# Antibody Fv edits against a Hyellaceae thiol-disulfide oxidoreductase

The target was a thiol-disulfide oxidoreductase from Hyellaceae.

Target sequence: MKYQVVYDSKCNLCSNFAQILQQFDREQTFSYIPMQDPIALADYGITPTDCEAGMILIEIDNPSRRWQGSAAAEEIASLLPLGDAFIAAYRAIPGMKWLGDRSYEQIRDHRYQWFGERHLQ

Starting Fv, with VH and VL each numbered sequentially: VH: QVQLVQSGAEVKKPGSSVKVSCKASGGTFRNFTISWVRQAPGQGLEWMGWIIIADGLANYAQKFQGRVIITADESSNTAYMELNSLKSEDTAVYYCAKIKSEPLSPYFGSYAYYLDIWGQGTMVTVSS VL: DIVLTQTPLSLPVSLGDQASISCRSSQSLLDSDGNYAIHWYLQKPGQSPKLLIYKDSNRASGVPDRFSGSGSGTDFTLKISRVEAEDLGVYFCSQGRDYTDITFGAGTKLELK

Computed backbone of the complex, before any changes:
Amino acid sequence: MKYQVVYDSKCNLCSNFAQILQQFDREQTFSYIPMQDPIALADYGITPTDCEAGMILIEIDNPSRRWQGSAAAEEIASLLPLGDAFIAAYRAIPGMKWLGDRSYEQIRDHRYQWFGERHLQ
Amino acid sequence: QVQLVQSGAEVKKPGSSVKVSCKASGGTFRNFTISWVRQAPGQGLEWMGWIIIADGLANYAQKFQGRVIITADESSNTAYMELNSLKSEDTAVYYCAKIKSEPLSPYFGSYAYYLDIWGQGTMVTVSS
Amino acid sequence: DIVLTQTPLSLPVSLGDQASISCRSSQSLLDSDGNYAIHWYLQKPGQSPKLLIYKDSNRASGVPDRFSGSGSGTDFTLKISRVEAEDLGVYFCSQGRDYTDITFGAGTKLELK
């Protein structure tokens, strides 16, 4: 495990993303922490307040290197097979990153309305 | 590496209070969750509560609600457990321990919680 | 609260014996993936408890192979294949399925005959 992914386990979209990512993470590059578990967050130096701006990606060996929101999603994608080339192309297209960032913010802010919510077991 | 060292034994009278300290060394104290567990002579283990150091959030077992106060001081890397209105039945060894969170399943975000590092214990005797 | 019932409460043995300690939970400790939130501690005479087994069958660091945990549903077992003198003490099962509700069994004293 080289990176920690902090995700919203009450959000159907977010949980499905984490499950799908985990299935494609064949080298086990990522580990996963639900933002609803304060003891697990504390073990990795993350507070519930830190989670308010979106999903967090943290490099385990260098925890000062963090990405949040759309930046976290982009970095995760770049760490998957062929993802680096795709993200480079994505960033090279004028206006595409602006659209991606705005789309992420809308999804983040409306995720329960649009995709539903689940209760933790 | 991580060690928890507790304050020394105490003898108390009924109706008084006791405050046991638990000093951490090694690791990053701010990231710890410290639990308190007691053991009466010849008896089993009884969970009392815990504190998440980073935000000061404490939780107490129902049996001790209203009598126990769990606090922490980050500047000294020390957690405290205060038990009020002592009775002879409170005679016990009091342990602090660090909670570890471990995934039960990578797919569902559920965790198991256990006590991986224990202090040496503090004997508290309540007698007339 | 989840109640853990240990049996036996006292287990006299000779060195080299096999030993088996049972823990029964009042509720299932199984998650949806078939994993169990049950843990075992050993308290040697005059010492604090120490983690022995976590998540049913995982040995803590430095715990010898002669210790094994198993179980299903509500019934869990700790086995010692050959008891050594350093294994004497009190064994506690514990559950921590929810961080707000940690409970312990009453303990099983492993002692010489």
């Amino acid at each position: 495990m080289k990176y920690q992914v902090v995700y919203d386990s009450k959000c159907n979209l977010c949980s499905n993303f984490a499950q799908i990512l985990q299935q494609f993470d064949r080298e086990q590059t990522f580990s996963y922490i639900p933002m609803q578990d304060p003891i697990a967050l504390a073990d990795y130096g993350i507070t519930p307040t830190d989670c308010e701006a979106g999903m967090i990606l943290i490099e385990i060996d260098n925890p000062s290197r963090r990405w949040q929101g759309s930046a976290a999603a982009e970095e995760i994608a770049s760490l998957l097979p062929l993802g680096d080339a795709f993200i480079a192309a994505y960033r090279a297209i004028p206006g595409m990153k602006w659209l991606g960032d705005r789309s992420y913010e809308q999804i983040r802010d409306h995720r329960y309305q649009w995709f539903g919510e689940r209760h933790l077991q | 590496q991580v060690q928890l060292v507790q304050s020394g034994a105490e003898v108390k009278k009924p109706g008084s209070s006791v405050k046991v300290s638990c000093k951490a060394s090694g690791g990053t104290f701010r990231n710890f969750t410290i639990s308190w567990v007691r053991q009466a002579p010849g008896q089993g283990l009884e969970w009392m509560g815990w504190i998440i150091i980073a935000d000061g959030l404490a939780n107490y077992a129902q049996k001790f609600q209203g009598r126990v106060i769990i606090t922490a001081d980050e500047s000294s890397n020390t957690a405290y457990m205060e038990l009020n209105s002592l009775k002879s039945e409170d005679t016990a060894v009091y342990y602090c321990a660090k909670i570890k969170s471990e995934p039960l399943s990578p797919y569902f975000g559920s965790y198991a919680y256990y006590l991986d590092i224990w202090g040496q214990g503090t004997m508290v005797t309540v007698s007339s | 609260d989840i109640v853990l019932t240990q049996t036996p409460l006292s287990l006299p043995v000779s060195l080299g014996d096999q030993a088996s300690i049972s823990c029964r939970s009042s509720q299932s400790l199984l998650d949806s993936d078939g994993n169990y939130a049950i843990h075992w501690y050993l308290q040697k005479p005059g010492q604090s408890p120490k983690l022995l087994i976590y998540k049913d069958s995982n040995r803590a660091s430095g715990v010898p192979d002669r210790f094994s945990g198993s179980g299903s549903g509500t019934d869990f077992t700790l086995k010692i294949s050959r008891v050594e003198a350093e294994d004497l003490g009190v064994y506690f099962c514990s559950q921590g399925r929810d961080y707000t509700d940690i409970t312990f069994g009453a303990g099983t004293k492993l002692e010489l005959k």

All structures and effects reported here came from computational prediction of the binding interface, and none was measured.

## CDR-H3 and the neighbouring loops

Following VH G109→N and VL Y99→F, predicted binding was reduced. VH G109 had grazed target Y7 and P34, and VL Y99 had rested against target P38 and I39. The candidate could not be placed reliably on the target, so contacts could not explain the loss. The starting design remained the parent.

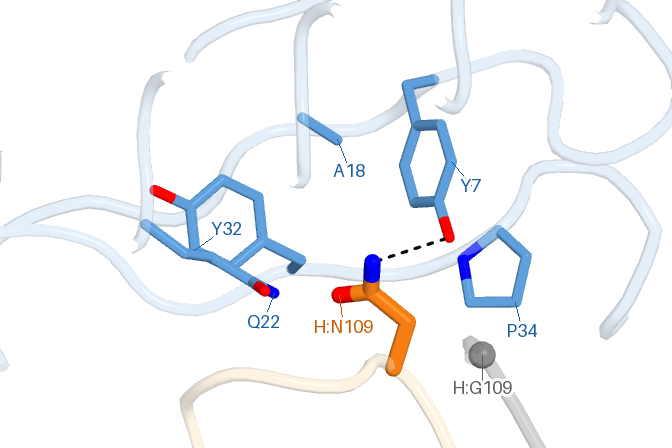
VH G109→N near target Y7, Y32 and P34, with the old side chain in gray, the new one in orange and target residues in blue. Here and below, any dashes link polar atoms that lie close in one sampled model; the description keeps to bonds found in a majority of the models.

The candidate with VH A54→I and VH F108→S had a much higher estimated affinity than the parent. In CDR-H2, A54 had made no consistent contact, whereas isoleucine reached target loop residues G45 and T47. Position 108 stayed at the margin of the interface. The added nonpolar contact was the likelier source of the gain, although the edits were not separated. Both were carried forward.

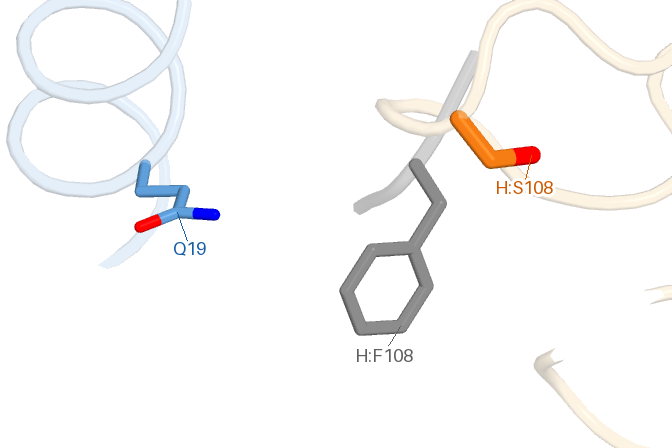
VH F108→S near target Q19.

VH Y111→R with VL Y99→M was predicted to make the Fv bind better. Arginine kept the tyrosine's hydrogen bond to the backbone of target Y32 and its contact with P34. It gave up A40 but formed a salt bridge with D37, a plausible benefit of placing a positive charge beside this acid. VL M99 covered target P38 and I39 as tyrosine had. This candidate became the parent.

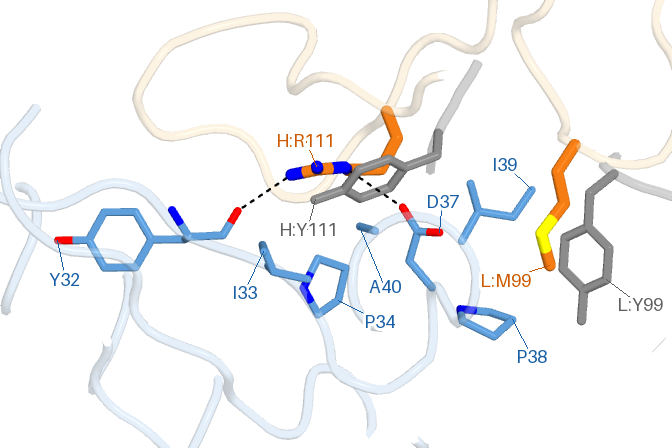
VH Y111→R and VL Y99→M beside target Y32, P34, D37, P38 and I39.

## Around target D37, I39 and D43

After VH K100→R, P106→S and Y113→G, modelled binding fell sharply. Arginine did not retain the salt bridge from VH K100 to target D43, and glycine removed the hydrogen bond from VH Y113 to target D37, along with the ring's packing against D37 and I39. Position 106 remained peripheral. VH N31, S101 and Y107 also lost interactions, and a new backbone hydrogen bond between VH L104 and target Y32 apparently could not compensate. The parent was retained.

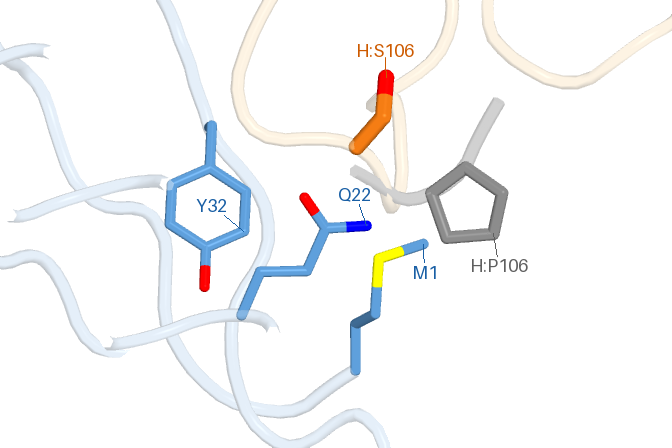
VH P106→S near target M1, Q22 and Y32.

Estimated affinity for the candidate carrying VH T33→K, VH R111→S and VL M99→V was far below the parent's. In CDR-H1, K33 kept contact with target I39 and added A42 and a salt bridge to D43. However, the short serine lost the arginine's hold on target Y32, P34 and D37, and valine no longer reached P38. VH S101 also switched its hydrogen bond from target D37 to D43, and VH I99 left I39. The new bonds to D43 seemed a poor exchange, and the edits were dropped.

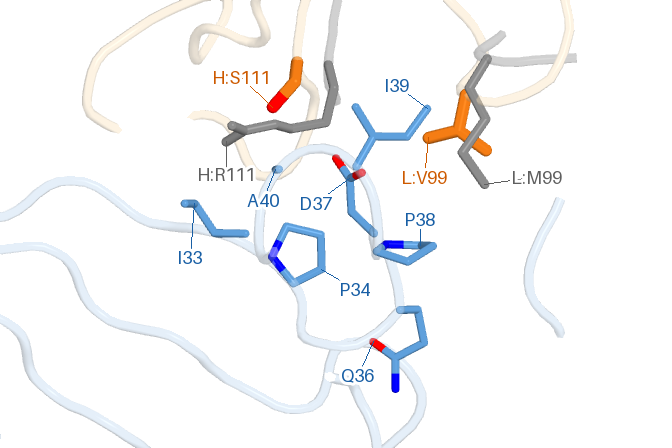
VH R111→S and VL M99→V near target P34, D37, P38 and I39.

## CDR-H3 from target Y7 and Q22 to D37

The combination of VH I52→V, Y107→G and G109→L was computed to improve binding. Where glycine had offered almost no contact, VH L109 lay against target strand residues Y7 and Y32 and helix residues A18 and Q19, a surface whose rings and methyl group suit a nonpolar side chain. VH G107 gave up side-chain packing with target Q22 but kept the backbone hydrogen bond, while VH V52 kept P38 and lost I39. Further contacts appeared from VH D55, L57 and P106 to target T47, P38 and Q28, respectively. The leucine probably contributed, though it was not tested alone, and all three edits entered the parent.

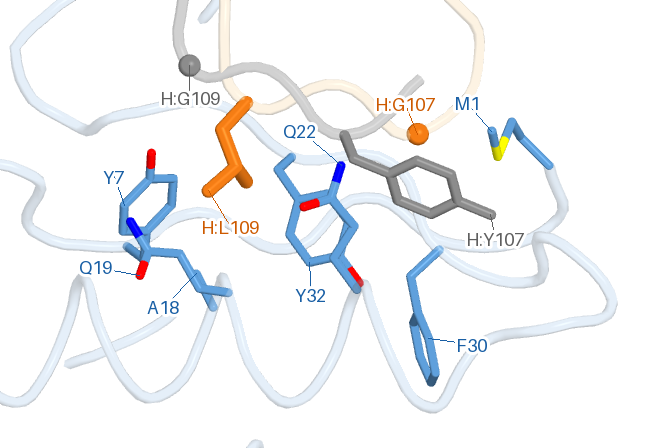
VH Y107→G and G109→L beside target Y7, A18, Q19, Q22 and Y32.

Following VH S101→I and R111→H, predicted binding was weakened. Isoleucine, which has no hydroxyl, lost the serine's hydrogen bond to target D37 and its contact with I39, keeping only A40. Histidine still bonded to the target Y32 backbone but lost P34 and the D37 salt bridge. Removing two polar partners of D37 at once was a likely cause, and the parent stood.

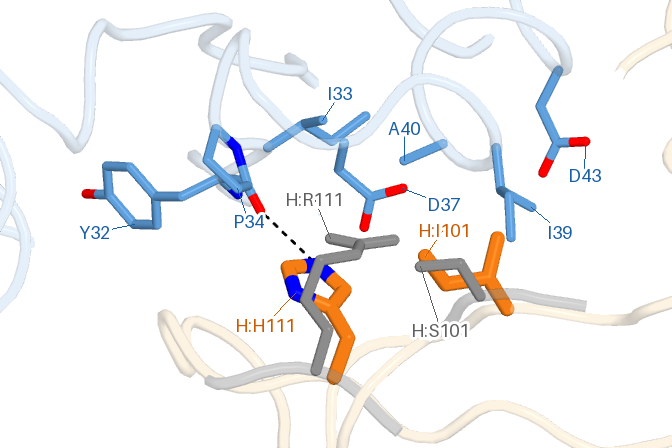
VH S101→I and R111→H near target Y32, P34, D37 and A40.

## CDR-H1, CDR-H2 and the adjoining CDR-H3

The candidate with VH N31→K, D55→S and L115→F had an estimated affinity close to the parent's. Lysine stayed against target A42 but lost the asparagine's contact with D43, including a hydrogen bond to its backbone. Serine touched target T47 as aspartate had, and neither residue at 115 engaged the target consistently. New contacts from VH V52, I54 and L57 may have offset the loss. The edits were not kept.

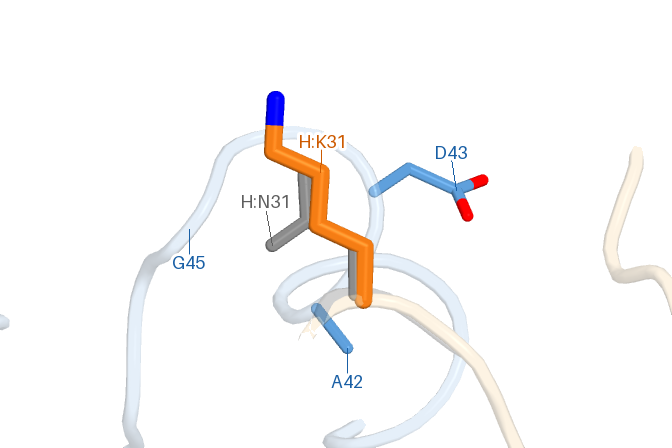
VH N31→K near target A42, D43 and G45.

VH G107→H, L109→Y and R111→N together were predicted to make the Fv bind worse. Histidine kept the backbone bond to target Q22 and added side-chain contact, while tyrosine retained Y7, A18 and Q19 but not Y32. Asparagine hydrogen-bonded to target D37, without the arginine's charge or its reach to Y32 and P34. Both direct links to target Y32 were thus lost, which may have contributed to the decline. The parent was unchanged.

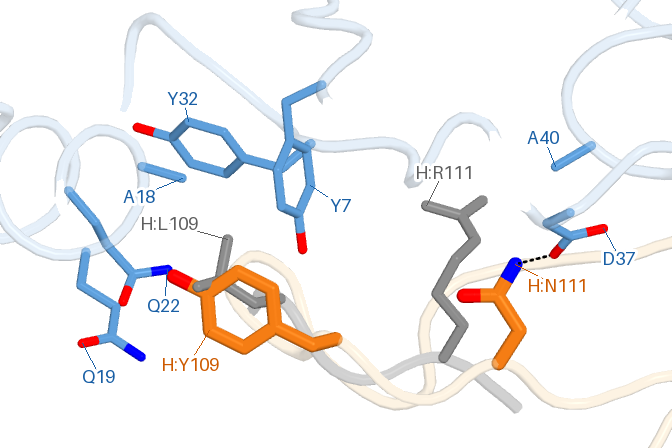
VH L109→Y and R111→N near target Y7, A18, Q19, Y32 and D37.

With only VH N31→K and D55→S, modelled binding was essentially unaltered. Lysine again lost target D43, serine kept T47, and the same CDR-H2 contacts appeared, although VH R111 moved off target P34. Comparison with the earlier triple edit suggested that VH L115→F had mattered little. This pair was also set aside.

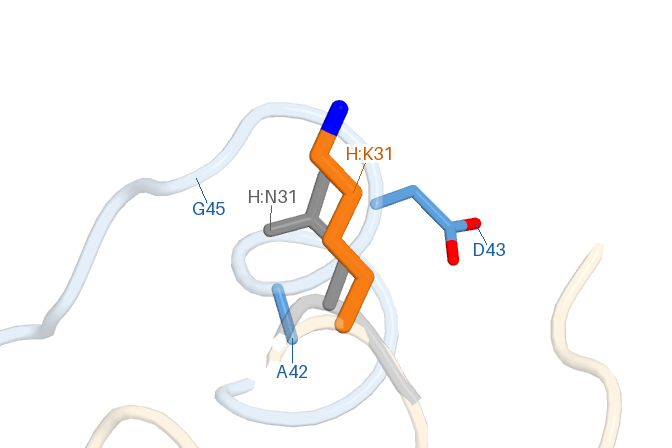
VH N31→K beside target A42 and D43.

Estimated affinity after VH S101→R and G107→A was much lower than the parent's. Like isoleucine before it, arginine at 101 touched only target A40, losing I39 and the hydrogen bond to D37. Despite its charge it formed no salt bridge, perhaps because it was too long for the site. Alanine preserved the backbone bond to target Q22, but contacts with T47, Q28 and A18 were lost elsewhere. Neither edit was kept.

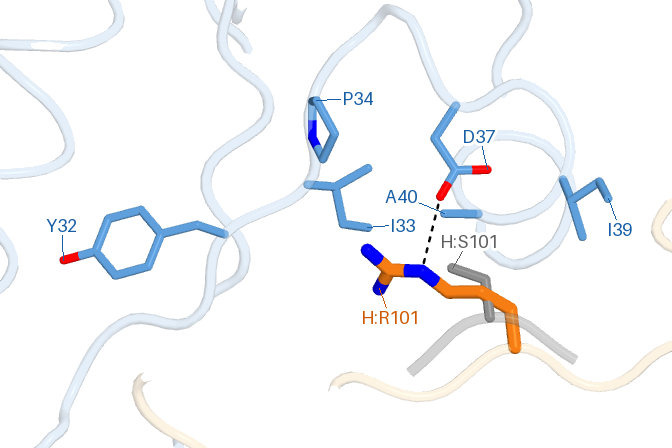
VH S101→R near target D37, I39 and A40.

## The light chain and the CDR-H3 tip

VL D56→V and D98→S were computed to make no appreciable difference to binding. Position 56 in CDR-L2 had no stable contact before or after, and serine at 98 in CDR-L3 lost only a faint contact with target Q121. Both acids seemed to lie outside the main interface, and the parent was retained.

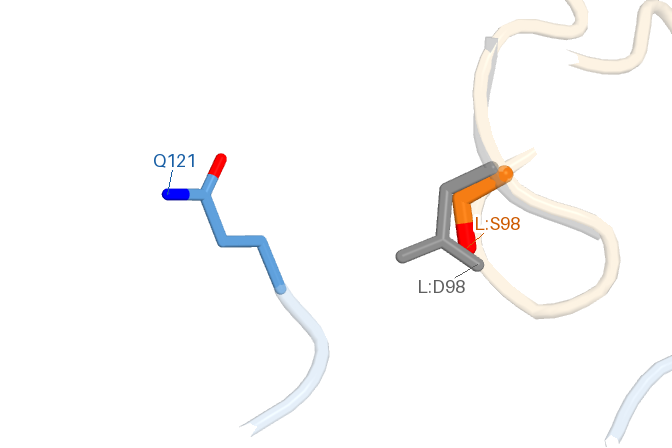
VL D98→S near target Q121.

Following VH N31→S and P106→V, predicted binding was about the same. Serine only brushed target A42 and D43 and lost the hydrogen bond to the D43 backbone. Valine replaced the backbone bond to target Q28 with packing against M1 and Q28. Either these bonds contributed little or the new packing balanced them, and the edits were not adopted.

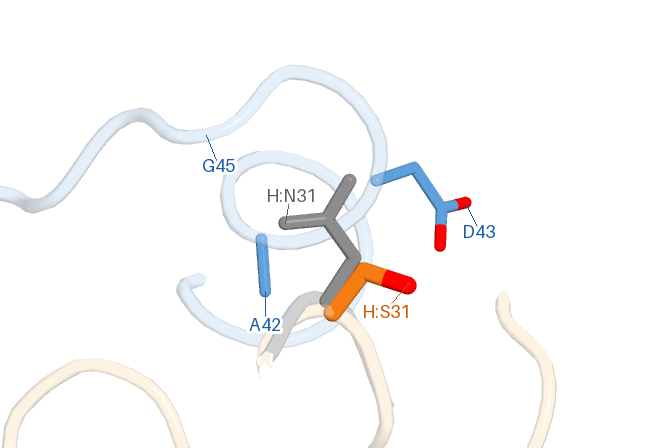
VH N31→S near target A42, D43 and G45.

The candidate with VH G107→A and VL D33→G was estimated to have an affinity similar to the parent's, which stayed in place. Alanine again kept the backbone bond to target Q22, while the bond from VH P106 to target Q28 disappeared. Glycine in CDR-L1 removed only a marginal contact with Q22. Because alanine at 107 was tolerated here, VH S101→R was the more probable cause of the earlier large loss.

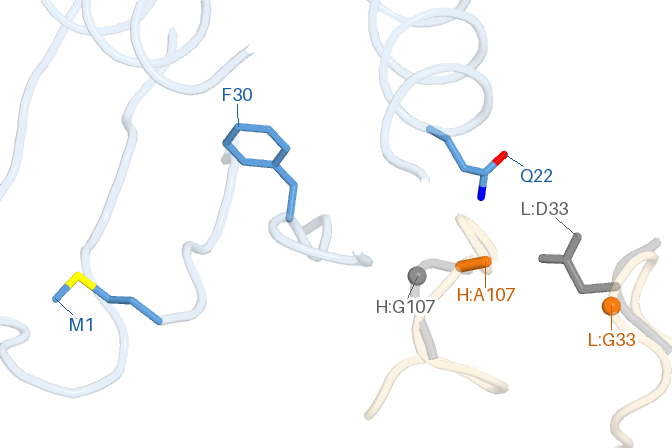
VH G107→A and VL D33→G near target M1, Q22 and F30.

VH G107→L with R111→P was predicted to impair binding. The pose shifted, and VH L107 lay across target Y7, A18, Q19, Q22 and Y32, with a backbone hydrogen bond to Y7. This was largely surface that VH L109 had already covered, and that leucine lost Y7 while gaining target S9. Proline lost target Y32, P34 and the D37 salt bridge, and VH V52 left P38. The new packing appeared insufficient to replace these interactions, and the parent was kept.

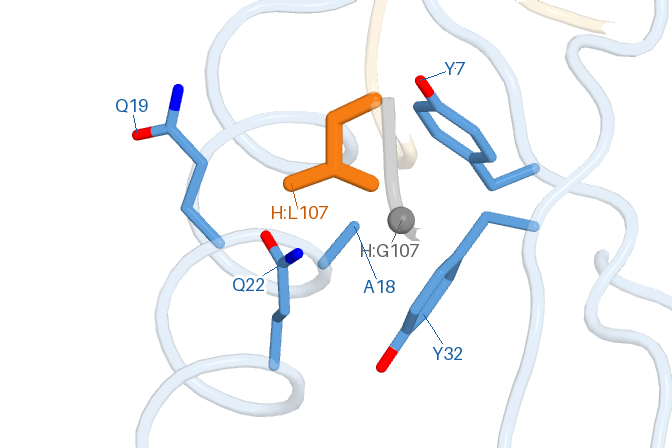
VH G107→L near target Y7, A18, Q19, Q22 and Y32, with the parent laid onto the new pose.

## The resulting interface

The best design combined VH I52→V, A54→I, Y107→G, F108→S, G109→L and Y111→R with VL Y99→M. Its interface was modelled with confidence, and its predicted binding was far better than that of the starting Fv.

Best design: VH: QVQLVQSGAEVKKPGSSVKVSCKASGGTFRNFTISWVRQAPGQGLEWMGWIVIIDGLANYAQKFQGRVIITADESSNTAYMELNSLKSEDTAVYYCAKIKSEPLSPGSLSRAYYLDIWGQGTMVTVSS VL: DIVLTQTPLSLPVSLGDQASISCRSSQSLLDSDGNYAIHWYLQKPGQSPKLLIYKDSNRASGVPDRFSGSGSGTDFTLKISRVEAEDLGVYFCSQGRDMTDITFGAGTKLELK

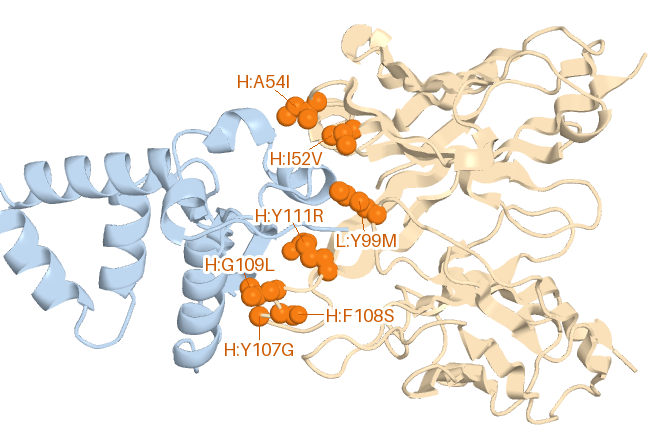
The whole complex, with the target in pale blue, the Fv in pale orange and side chains that differ from the start as orange spheres.

The predictions favored three complementary partners for target D37: a small hydrogen-bonding serine at VH 101, tyrosine at VH 113, and arginine at VH 111, which also reached target Y32 and P34. Around them, they favored nonpolar packing by VH L109 between the target's strands and helix, by VH I54 against target G45 and T47, and by VH T33, W50, V52, L57, I99 and VL M99 over target P38 and I39. VH 107 bonded to target Q22 through its backbone and needed no large side chain.

The changes to avoid were bulky residues at VH 101, replacement of VH R111 by a shorter residue, and removal of the VH Y113 ring. Each was tested only alongside other edits, but every such candidate was predicted to bind worse. The edits tried at VH 31, 55 and 115 and VL 33, 56 and 98 appeared tolerated, with no predicted gain.